# Redesigning a Minibinder Surface Against a Bacterial 3D Domain

The target was a 3D domain-containing protein from Gammaproteobacteria; the sequence shown may be one domain of it. The binder was a minibinder of 64 residues. Each variant was compared with the current lead, the best design up to that point, and replaced it only if it ranked higher. The structures were modelled, and no laboratory measurement of affinity supports any outcome below; all are predictions.

Target sequence: MALALAVLGTSPAHADSAATWETLEVTATSFTLAEEETKQGNIGLTAFGDQLEPGDKAIAVSRDLIRLGLTHGTKVRVEGLPGTYTVQDKMHRRWRNKIDILFAKRKRALKWGRKNIEIQYLVAGAN

Starting binder sequence: EFSFTFFNARVRFDGETFRIEVDSRRVTLREDSVDEELGLAVERVPDGYEFWYNSLVYYVPLDR

Modelled complex:
Amino acid sequence: MALALAVLGTSPAHADSAATWETLEVTATSFTLAEEETKQGNIGLTAFGDQLEPGDKAIAVSRDLIRLGLTHGTKVRVEGLPGTYTVQDKMHRRWRNKIDILFAKRKRALKWGRKNIEIQYLVAGAN
Amino acid sequence: EFSFTFFNARVRFDGETFRIEVDSRRVTLREDSVDEELGLAVERVPDGYEFWYNSLVYYVPLDR
């Protein structure tokens, strides 16, 4: 009789201590905040209301990825790039499994191009 | 009649059709059409068009 024994005792985790890194393969493109990209007066203001600056480690995500936990503020490590990026924008509704990476300089963004890479993203609060 | 540049995409708009040059490719898009490989989309909105390049958007108003 194996009833009612499912509660053998893990302590509730704090959100910070319960956060886990998830892995996903995505198509990653690049963009900059150069003058030509801001011709319409778009000066780095994202769909989430964040103000981006050159040099920020920011990414935009396709909307399907938001459902996977890549929400506003989510920390992301990108294969091939140093440091930790933050989800700060979203993309067109037609895109799937895609991220767009902010680079400080146009030449580096063009060298990145478009490629399939692995990311790790930090998902808070789940058991 | 309008032309503009987004990152490495050069765009010409004649009032109905967007002609885009990017990565040595030439693509033509109309309202509500896309090119998934290049990350390009044109969407009709109430007062004009939105031109999308990956995460970037440029608003093209209708002239009167």
């Amino acid at each position: 009789m194996a009833l009612a024994l499912a509660v053998l005792g893990t302590s509730p985790a704090h959100a910070d201590s319960a956060a886990t890194w998830e892995t996903l393969e995505v198509t990653a493109t690049s963009f900059t905040l150069a003058e030509e990209e801001t011709k319409q007066g778009n000066i780095g203001l994202t769909a989430f209301g964040d103000q981006l600056e050159p040099g920020d480690k920011a990414i935009a995500v396709s909307r399907d990825l938001i459902r996977l936990g890549l929400t506003h503020g989510t920390k992301v490590r990108v294969e091939g790039l140093p440091g930790t990026y933050t989800v700060q924008d979203k993309m067109h509704r037609r895109w799937r499994n895609k991220i767009d990476i902010l680079f400080a300089k146009r030449k580096r963004a063009l060298k990145w191009g478009r490629k399939n890479i692995e990311i790790q993203y930090l998902v808070a609060g789940a058991n | 009649e309008f032309s503009f540049t987004f990152f490495n995409a050069r765009v010409r708009f004649d009032g109905e059709t967007f002609r885009i040059e990017v990565d040595s490719r030439r693509v033509t898009l109309r309202e509500d059409s896309v090119d998934e490989e290049l990350g390009l989309a044109v969407e009709r909105v109430p007062d004009g068009y939105e031109f999308w390049y990956n995460s970037l958007v440029y608003y093209v108003p209708l002239d009167r």

## The site and the starting interface

The target site combined strands (T29, S30, F31, A60, K98, D100), loops (T32, E36 to T38, K90 to R96, R114) and two helical residues, R106 and L110. It was rich in positive charge, especially around R93, R94 and R96, but it also offered acidic residues (E36, E37, D100) and exposed aromatic surface (F31, W95).

In the starting design, binder F6 and F7 lay near target E37, with F7 also reaching A109 and L110. Binder V34, E36 and A41 lined target W95, while binder E43 paired with target R93 and H92. Binder W52 covered target M91 and H92, binder S55 bonded to target D100, and binder L56 sat on target F31. This design was the first current lead.

## F6->Y with F7->V

Affinity of the binder for the target following F6->Y and F7->V, with the current lead as reference, was predicted to decrease. F6, on strand 1, had rested against target E37. F7, in the adjoining loop, had touched E37, A109 and L110, and its backbone had bonded to R106. The model gave no reliable placement for either new residue, so the contacts do not explain the loss or divide it between the edits. The lead was unchanged.

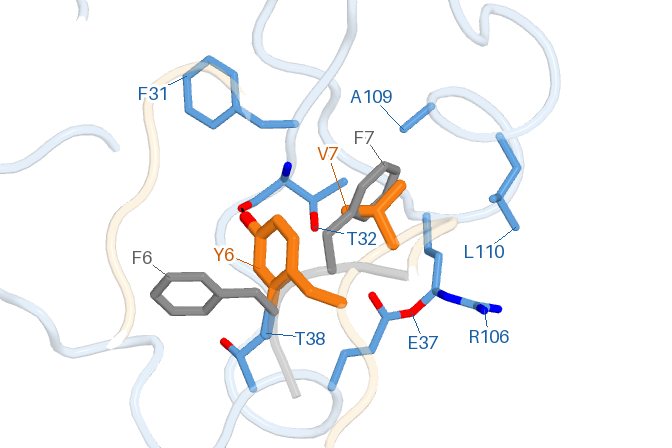
Binder edits F7->V and F6->Y near target E37, R106 and L110, with the old side chains in gray, the new ones in orange and the target's residues in blue. Throughout, dashed lines are the polar contacts of just the one model drawn; the description keeps to bonds found in a majority of the models.

## S55->D

The S55->D variant was flagged as probably much looser than the current lead. S55 sat in the loop before strand 8, where both its side chain and its backbone bonded to target D100. The variant's pose was too uncertain to read. Aspartate would bring a negative charge to a negatively charged partner, so repulsion is a likely reason. Serine stayed.

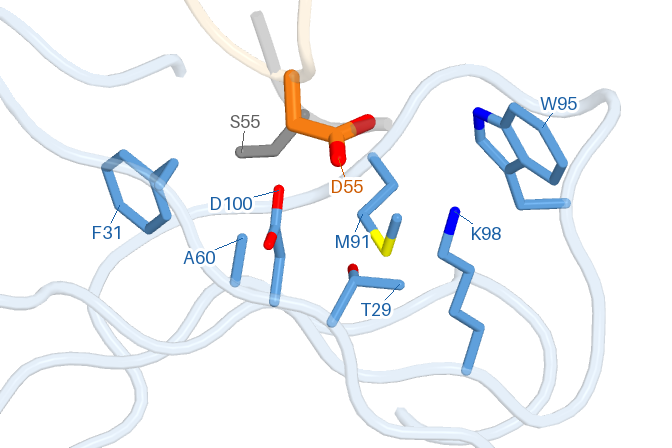
Binder edit S55->D beside target D100, with M91 and F31 nearby.

## E37->D with S55->N

Affinity for the target after E37->D and S55->N was predicted to be greatly reduced. The backbone of binder E37, a loop residue, had bonded to target R114, and S55 had held D100 as before. Neither replacement could be placed with confidence. Asparagine is neutral, so charge repulsion cannot be blamed here; its larger size may have disturbed a snug contact, but E37->D could equally be responsible. Neither edit was kept.

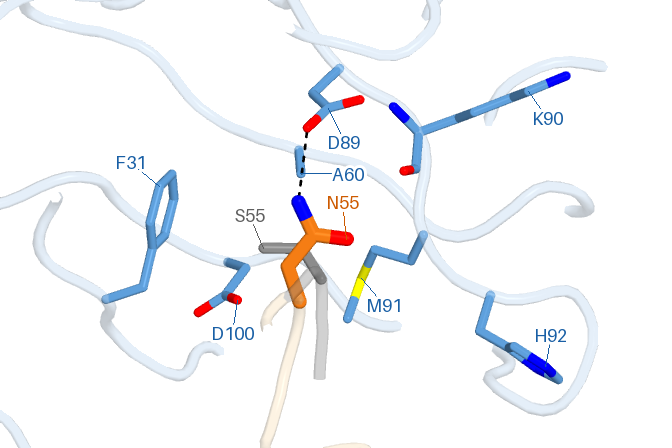
Binder edit S55->N near target D100, M91 and H92.

## Y53->V

The Y53->V variant's predicted binding to the target underperformed the current lead's. Y53, on strand 7, had made no lasting contact with the target, and the valine could not be placed reliably. Nothing at the interface accounts for the loss, so the cause remains open. Tyrosine stayed.

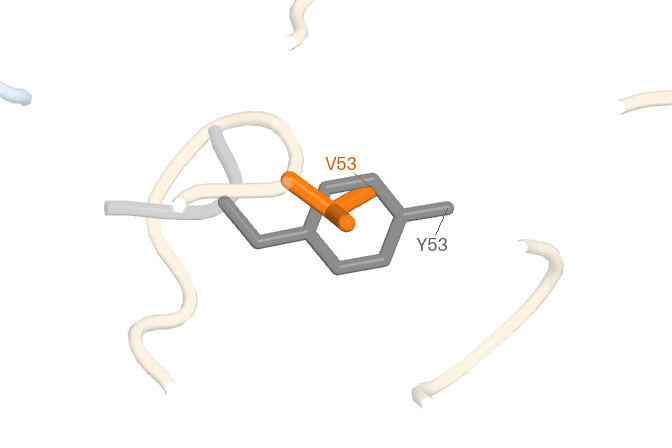
Binder edit Y53->V, with no target residue close enough to be drawn.

## Y58->I with Y59->F

Together, Y58->I and Y59->F likely left complex formation about as favorable as in the current lead. Both residues sat on strand 8. Y58 had bonded to and lain against target Q40, which Y59 only grazed. Isoleucine kept just a glancing touch on Q40, and F59 had no lasting contact. The Q40 hydrogen bond therefore seems to have contributed little. With no gain predicted, both tyrosines stayed.

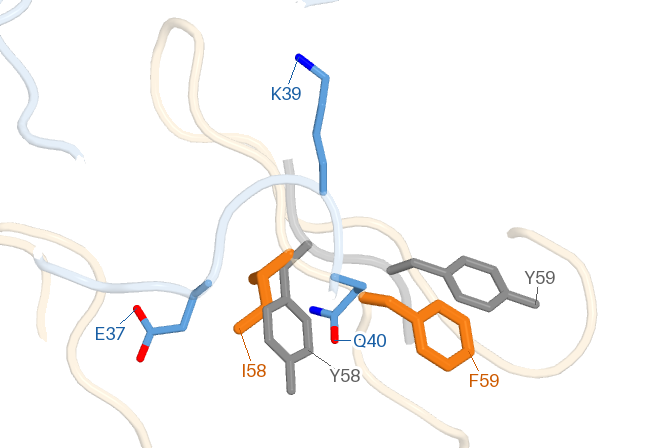
Binder edits Y58->I and Y59->F near target E37, K39 and Q40.

## E43->M

E43->M likely made the binder looser than the current lead. On strand 6, E43 had formed a salt bridge with target R93 and a hydrogen bond with target H92. The methionine's position was not predicted reliably, but an uncharged side chain cannot form that salt bridge, which probably explains the loss. Glutamate stayed.

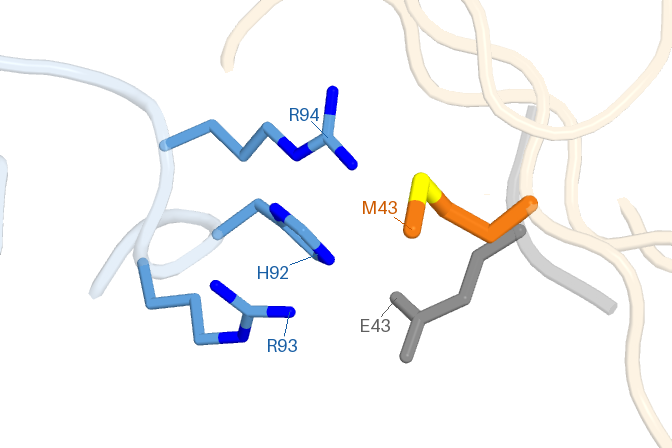
Binder edit E43->M facing target H92, R93 and R94.

## E43->D with Y58->R

Affinity of the binder for the target following E43->D and Y58->R, with the current lead as reference, was predicted to increase. D43 kept both the salt bridge with target R93 and the bond to H92, and also lay against H92. R58 gave up the Q40 contacts without settling on a new partner. Elsewhere, F7 shifted from target E37 toward F31 and T32, and N54 bonded to K98. Retaining the negative charge opposite R93 probably helped, though the two edits cannot be separated. Both were carried forward.

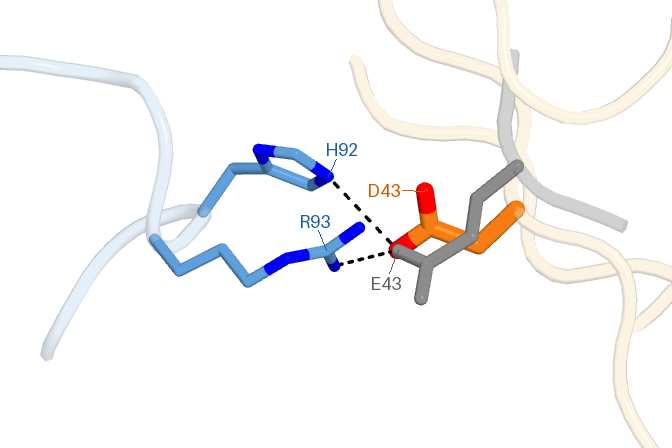
Binder edit E43->D facing target H92 and R93.

## A41->H

The A41->H variant was flagged as probably much looser than the current lead. A41, on strand 6, had nestled against target H92 and W95. Histidine had no dependable pose, but it is much larger than alanine and may have been too bulky for this close contact. Alanine stayed.

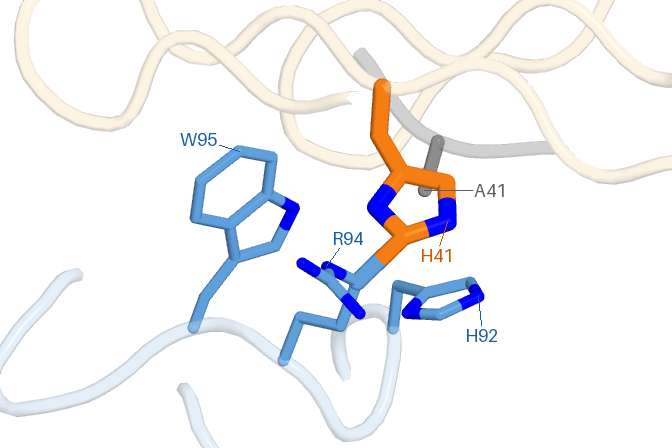
Binder edit A41->H near target H92, R94 and W95.

## F7->Q

Affinity for the target after F7->Q was predicted to be improved. F7 had touched target F31, T32, A109 and L110, with backbone bonds to E37 and R106. Q7 gave up the A109 and L110 contacts and those backbone bonds, but its side chain bonded to E37 and to the backbone of T32 while still touching F31. A polar side chain able to hydrogen-bond probably suited this mixed surface better. Q7 was carried forward.

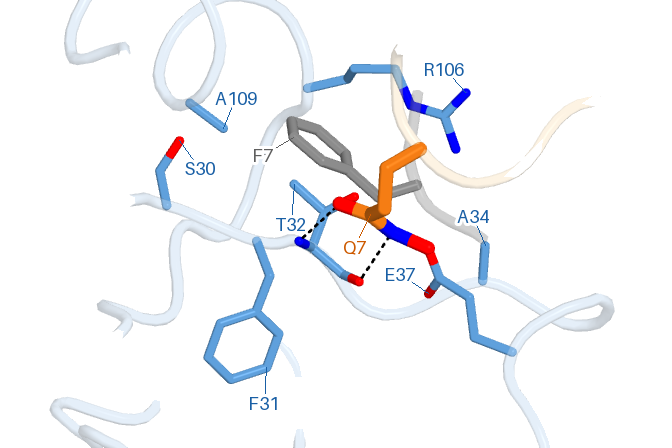
Binder edit F7->Q near target F31, T32, E37 and R106.

## Y53->V with L56->Q

The predicted binding of the variant with Y53->V and L56->Q outperformed the current lead's. V53 merely grazed target D100. On strand 8, L56 had touched target F31 and E37; Q56 kept only F31. Nearby, Q7 regained a backbone bond to R106 and N54 bonded to T29, while N8 lost L110. Y53->V had looked unfavorable alone in the starting design, but the background had since changed, so the credit cannot be assigned. Both edits were carried forward.

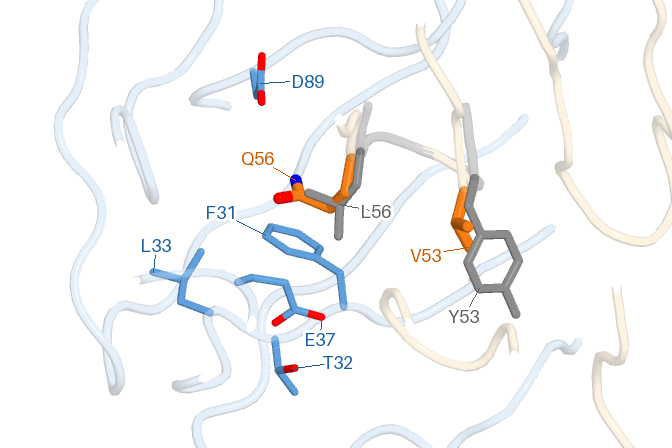
Binder edits L56->Q and Y53->V near target F31, T32 and E37.

## Q56->Y with R58->S

Together, Q56->Y and R58->S likely disfavored complex formation strongly. Q56 had rested on target F31; Y56 moved to L33 and bonded to the backbone of G44. S58 gained bonds to the side chain and backbone of target T38, where R58 had only skimmed Q40. The backbone bond from Q7 to R106 was lost. Tyrosine's bulk may have displaced the contact with F31, although this pair alone does not isolate it. Q56 and R58 stayed.

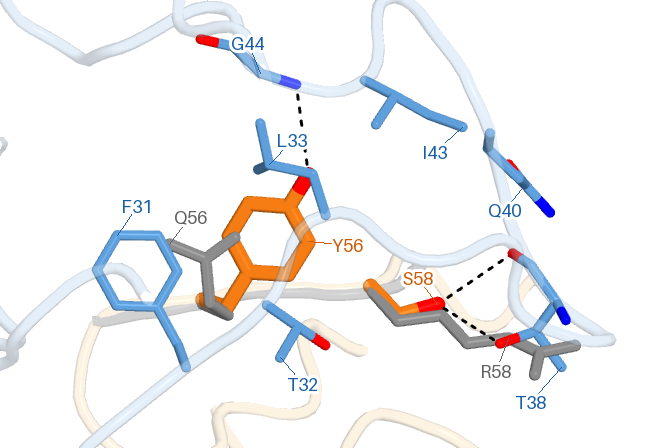
Binder edits Q56->Y and R58->S near target F31, L33, T38 and G44.

## L40->I with R58->S

L40->I and R58->S likely made the binder neither clearly tighter nor clearly looser than the current lead. I40, on strand 6, brushed target W95 just as leucine had. S58 again bonded to T38, and to the backbone of K39, yet these bonds brought no predicted gain. Since R58->S was tolerated here, suspicion in the preceding variant falls mainly on Q56->Y. The lead kept L40 and R58.

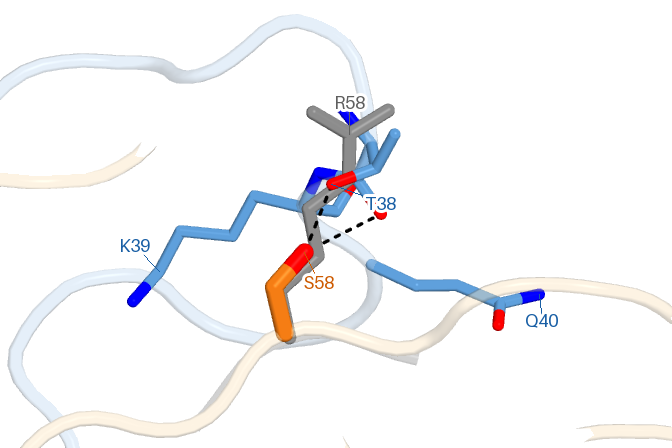
Binder edit R58->S near target T38, K39 and Q40.

## F6->L with S55->A

Affinity of the binder for the target following F6->L and S55->A, with the current lead as reference, was predicted to decrease sharply. L6 lost the contact F6 had made with target E37. A55 still touched D100 and kept its backbone bond there, but had no side-chain hydroxyl to supply the second bond. That missing bond may have mattered, though F6->L could share the blame. Both original residues stayed.

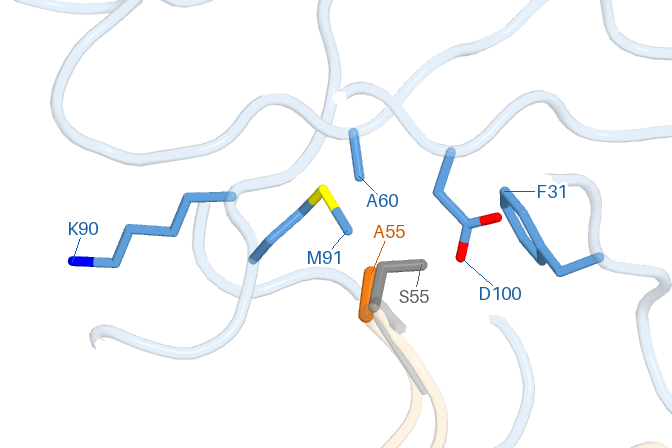
Binder edit S55->A beside target D100, M91 and K90.

## W52->L with Q56->V

The variant with W52->L and Q56->V was flagged as probably much looser than the current lead. W52, on strand 7, had covered target H92, and Q56 had rested on F31. Neither new residue had a trustworthy pose. Leucine lacks tryptophan's broad aromatic surface, a plausible reason for the loss, but valine's share is unknown. Neither edit was kept.

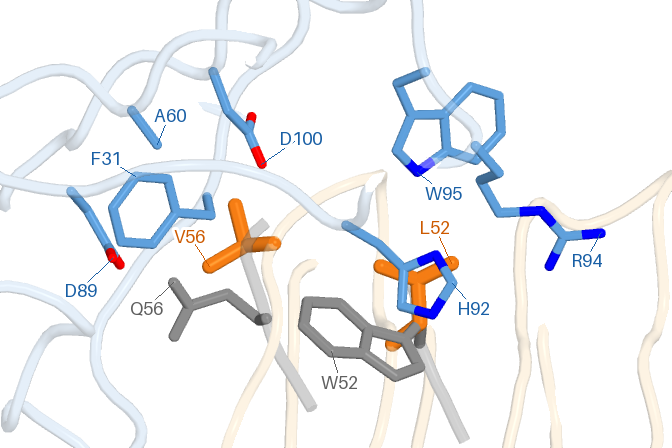
Binder edits Q56->V and W52->L near target F31, H92 and W95.

## D35->E with E36->I

Affinity for the target after D35->E and E36->I was predicted to be greatly reduced. D35, on strand 5, had only skimmed target W95. E36, in the next loop, had lain against W95 and bonded through its backbone to K98. The variant's pose was unreliable. Isoleucine removes a negative charge from a strongly positive neighborhood, which may have hurt, but the edits were not tested apart. D35 and E36 stayed.

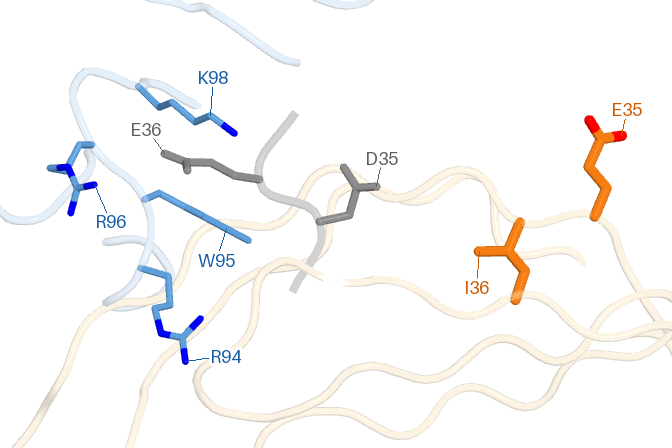
Binder edits E36->I and D35->E near target W95, R96 and K98, with the variant laid onto the earlier design's pose.

## D23->E with V34->A

The predicted binding of the variant with D23->E and V34->A outperformed the current lead's. D23, in a loop, had made no lasting contact; E23 formed a salt bridge with target R114. On strand 5, A34 still touched R94 and W95, as valine had. The backbone of D32 gained a bond to R94, while F6 lost E37. The longer acidic side chain reaching R114 is a likely contributor, but the pair was not separated. Both edits were carried forward.

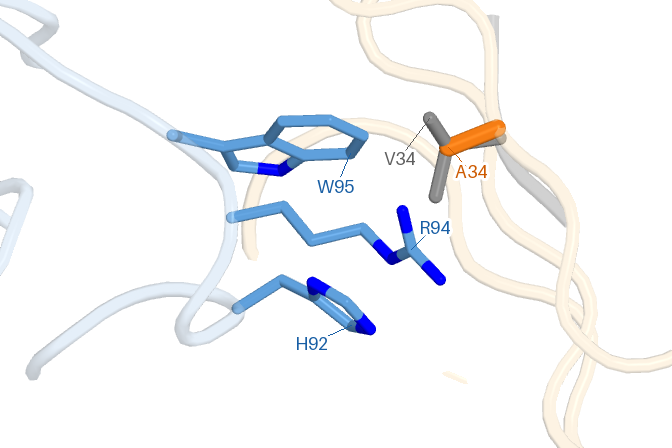
Binder edit V34->A near target H92, R94 and W95.

## A41->Y

A41->Y likely disfavored complex formation strongly. Y41 touched H92 and W95 as alanine had, and added R94. Even so, E23 no longer lay against R114, and the backbone bonds from Q7 to R106 and from D32 to R94 disappeared. As with histidine, a large side chain may have strained the surrounding fit. Alanine stayed.

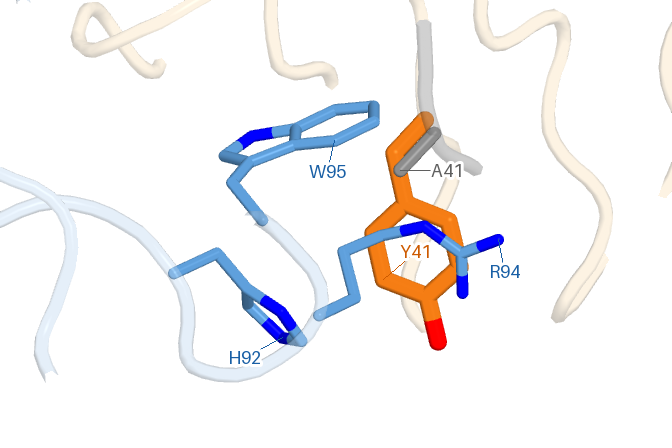
Binder edit A41->Y near target H92, R94 and W95.

## The final design

The best design was therefore the lead that carried F7->Q, D23->E, V34->A, E43->D, Y53->V, L56->Q and Y58->R. It was predicted to bind far better than the starting design, and the model was confident of its interface.

Final binder sequence: EFSFTFQNARVRFDGETFRIEVESRRVTLREDSADEELGLAVDRVPDGYEFWVNSQVRYVPLDR

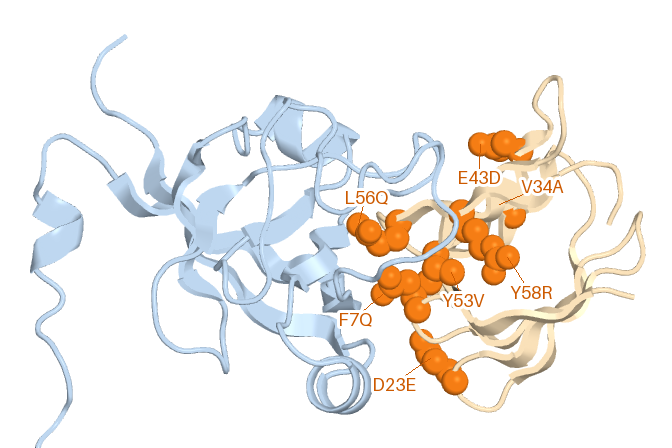
The whole final complex, with the target in pale blue, the binder in pale orange and the side chains that differ from the start as orange spheres.

## What this target wants from a binder

The predictions favor acidic binder side chains opposite the target's arginines. In the final model, D43 paired with R93, while E23 and E37 paired with R114. At position 43, aspartate and glutamate both kept the salt bridge, and methionine fared worse. Binder R58 paired with target E37 in the final model, but serine there seemed tolerable, so that position looks flexible.

Around target W95 and H92, the predictions favor a small residue at position 41, where histidine and tyrosine both fared much worse. Alanine at 34 kept valine's contacts, and W52 is worth keeping against H92, though its replacement was tested only alongside another edit.

At position 55, serine is the safest choice opposite D100: aspartate alone was strongly disfavored, and asparagine and alanine appeared only in losing pairs. Near F31, polar glutamine served well at position 7 and was part of a favorable pair at position 56, where tyrosine looked unsuitable and valine remains unresolved. F6 and E36 are best left alone, since every variant that changed them lost ground, though always with a second edit present.

The broader lesson is to match charge, respect tight spaces and avoid judging a design by its number of contacts: A41->Y gained a neighbor and was still predicted to bind far more weakly.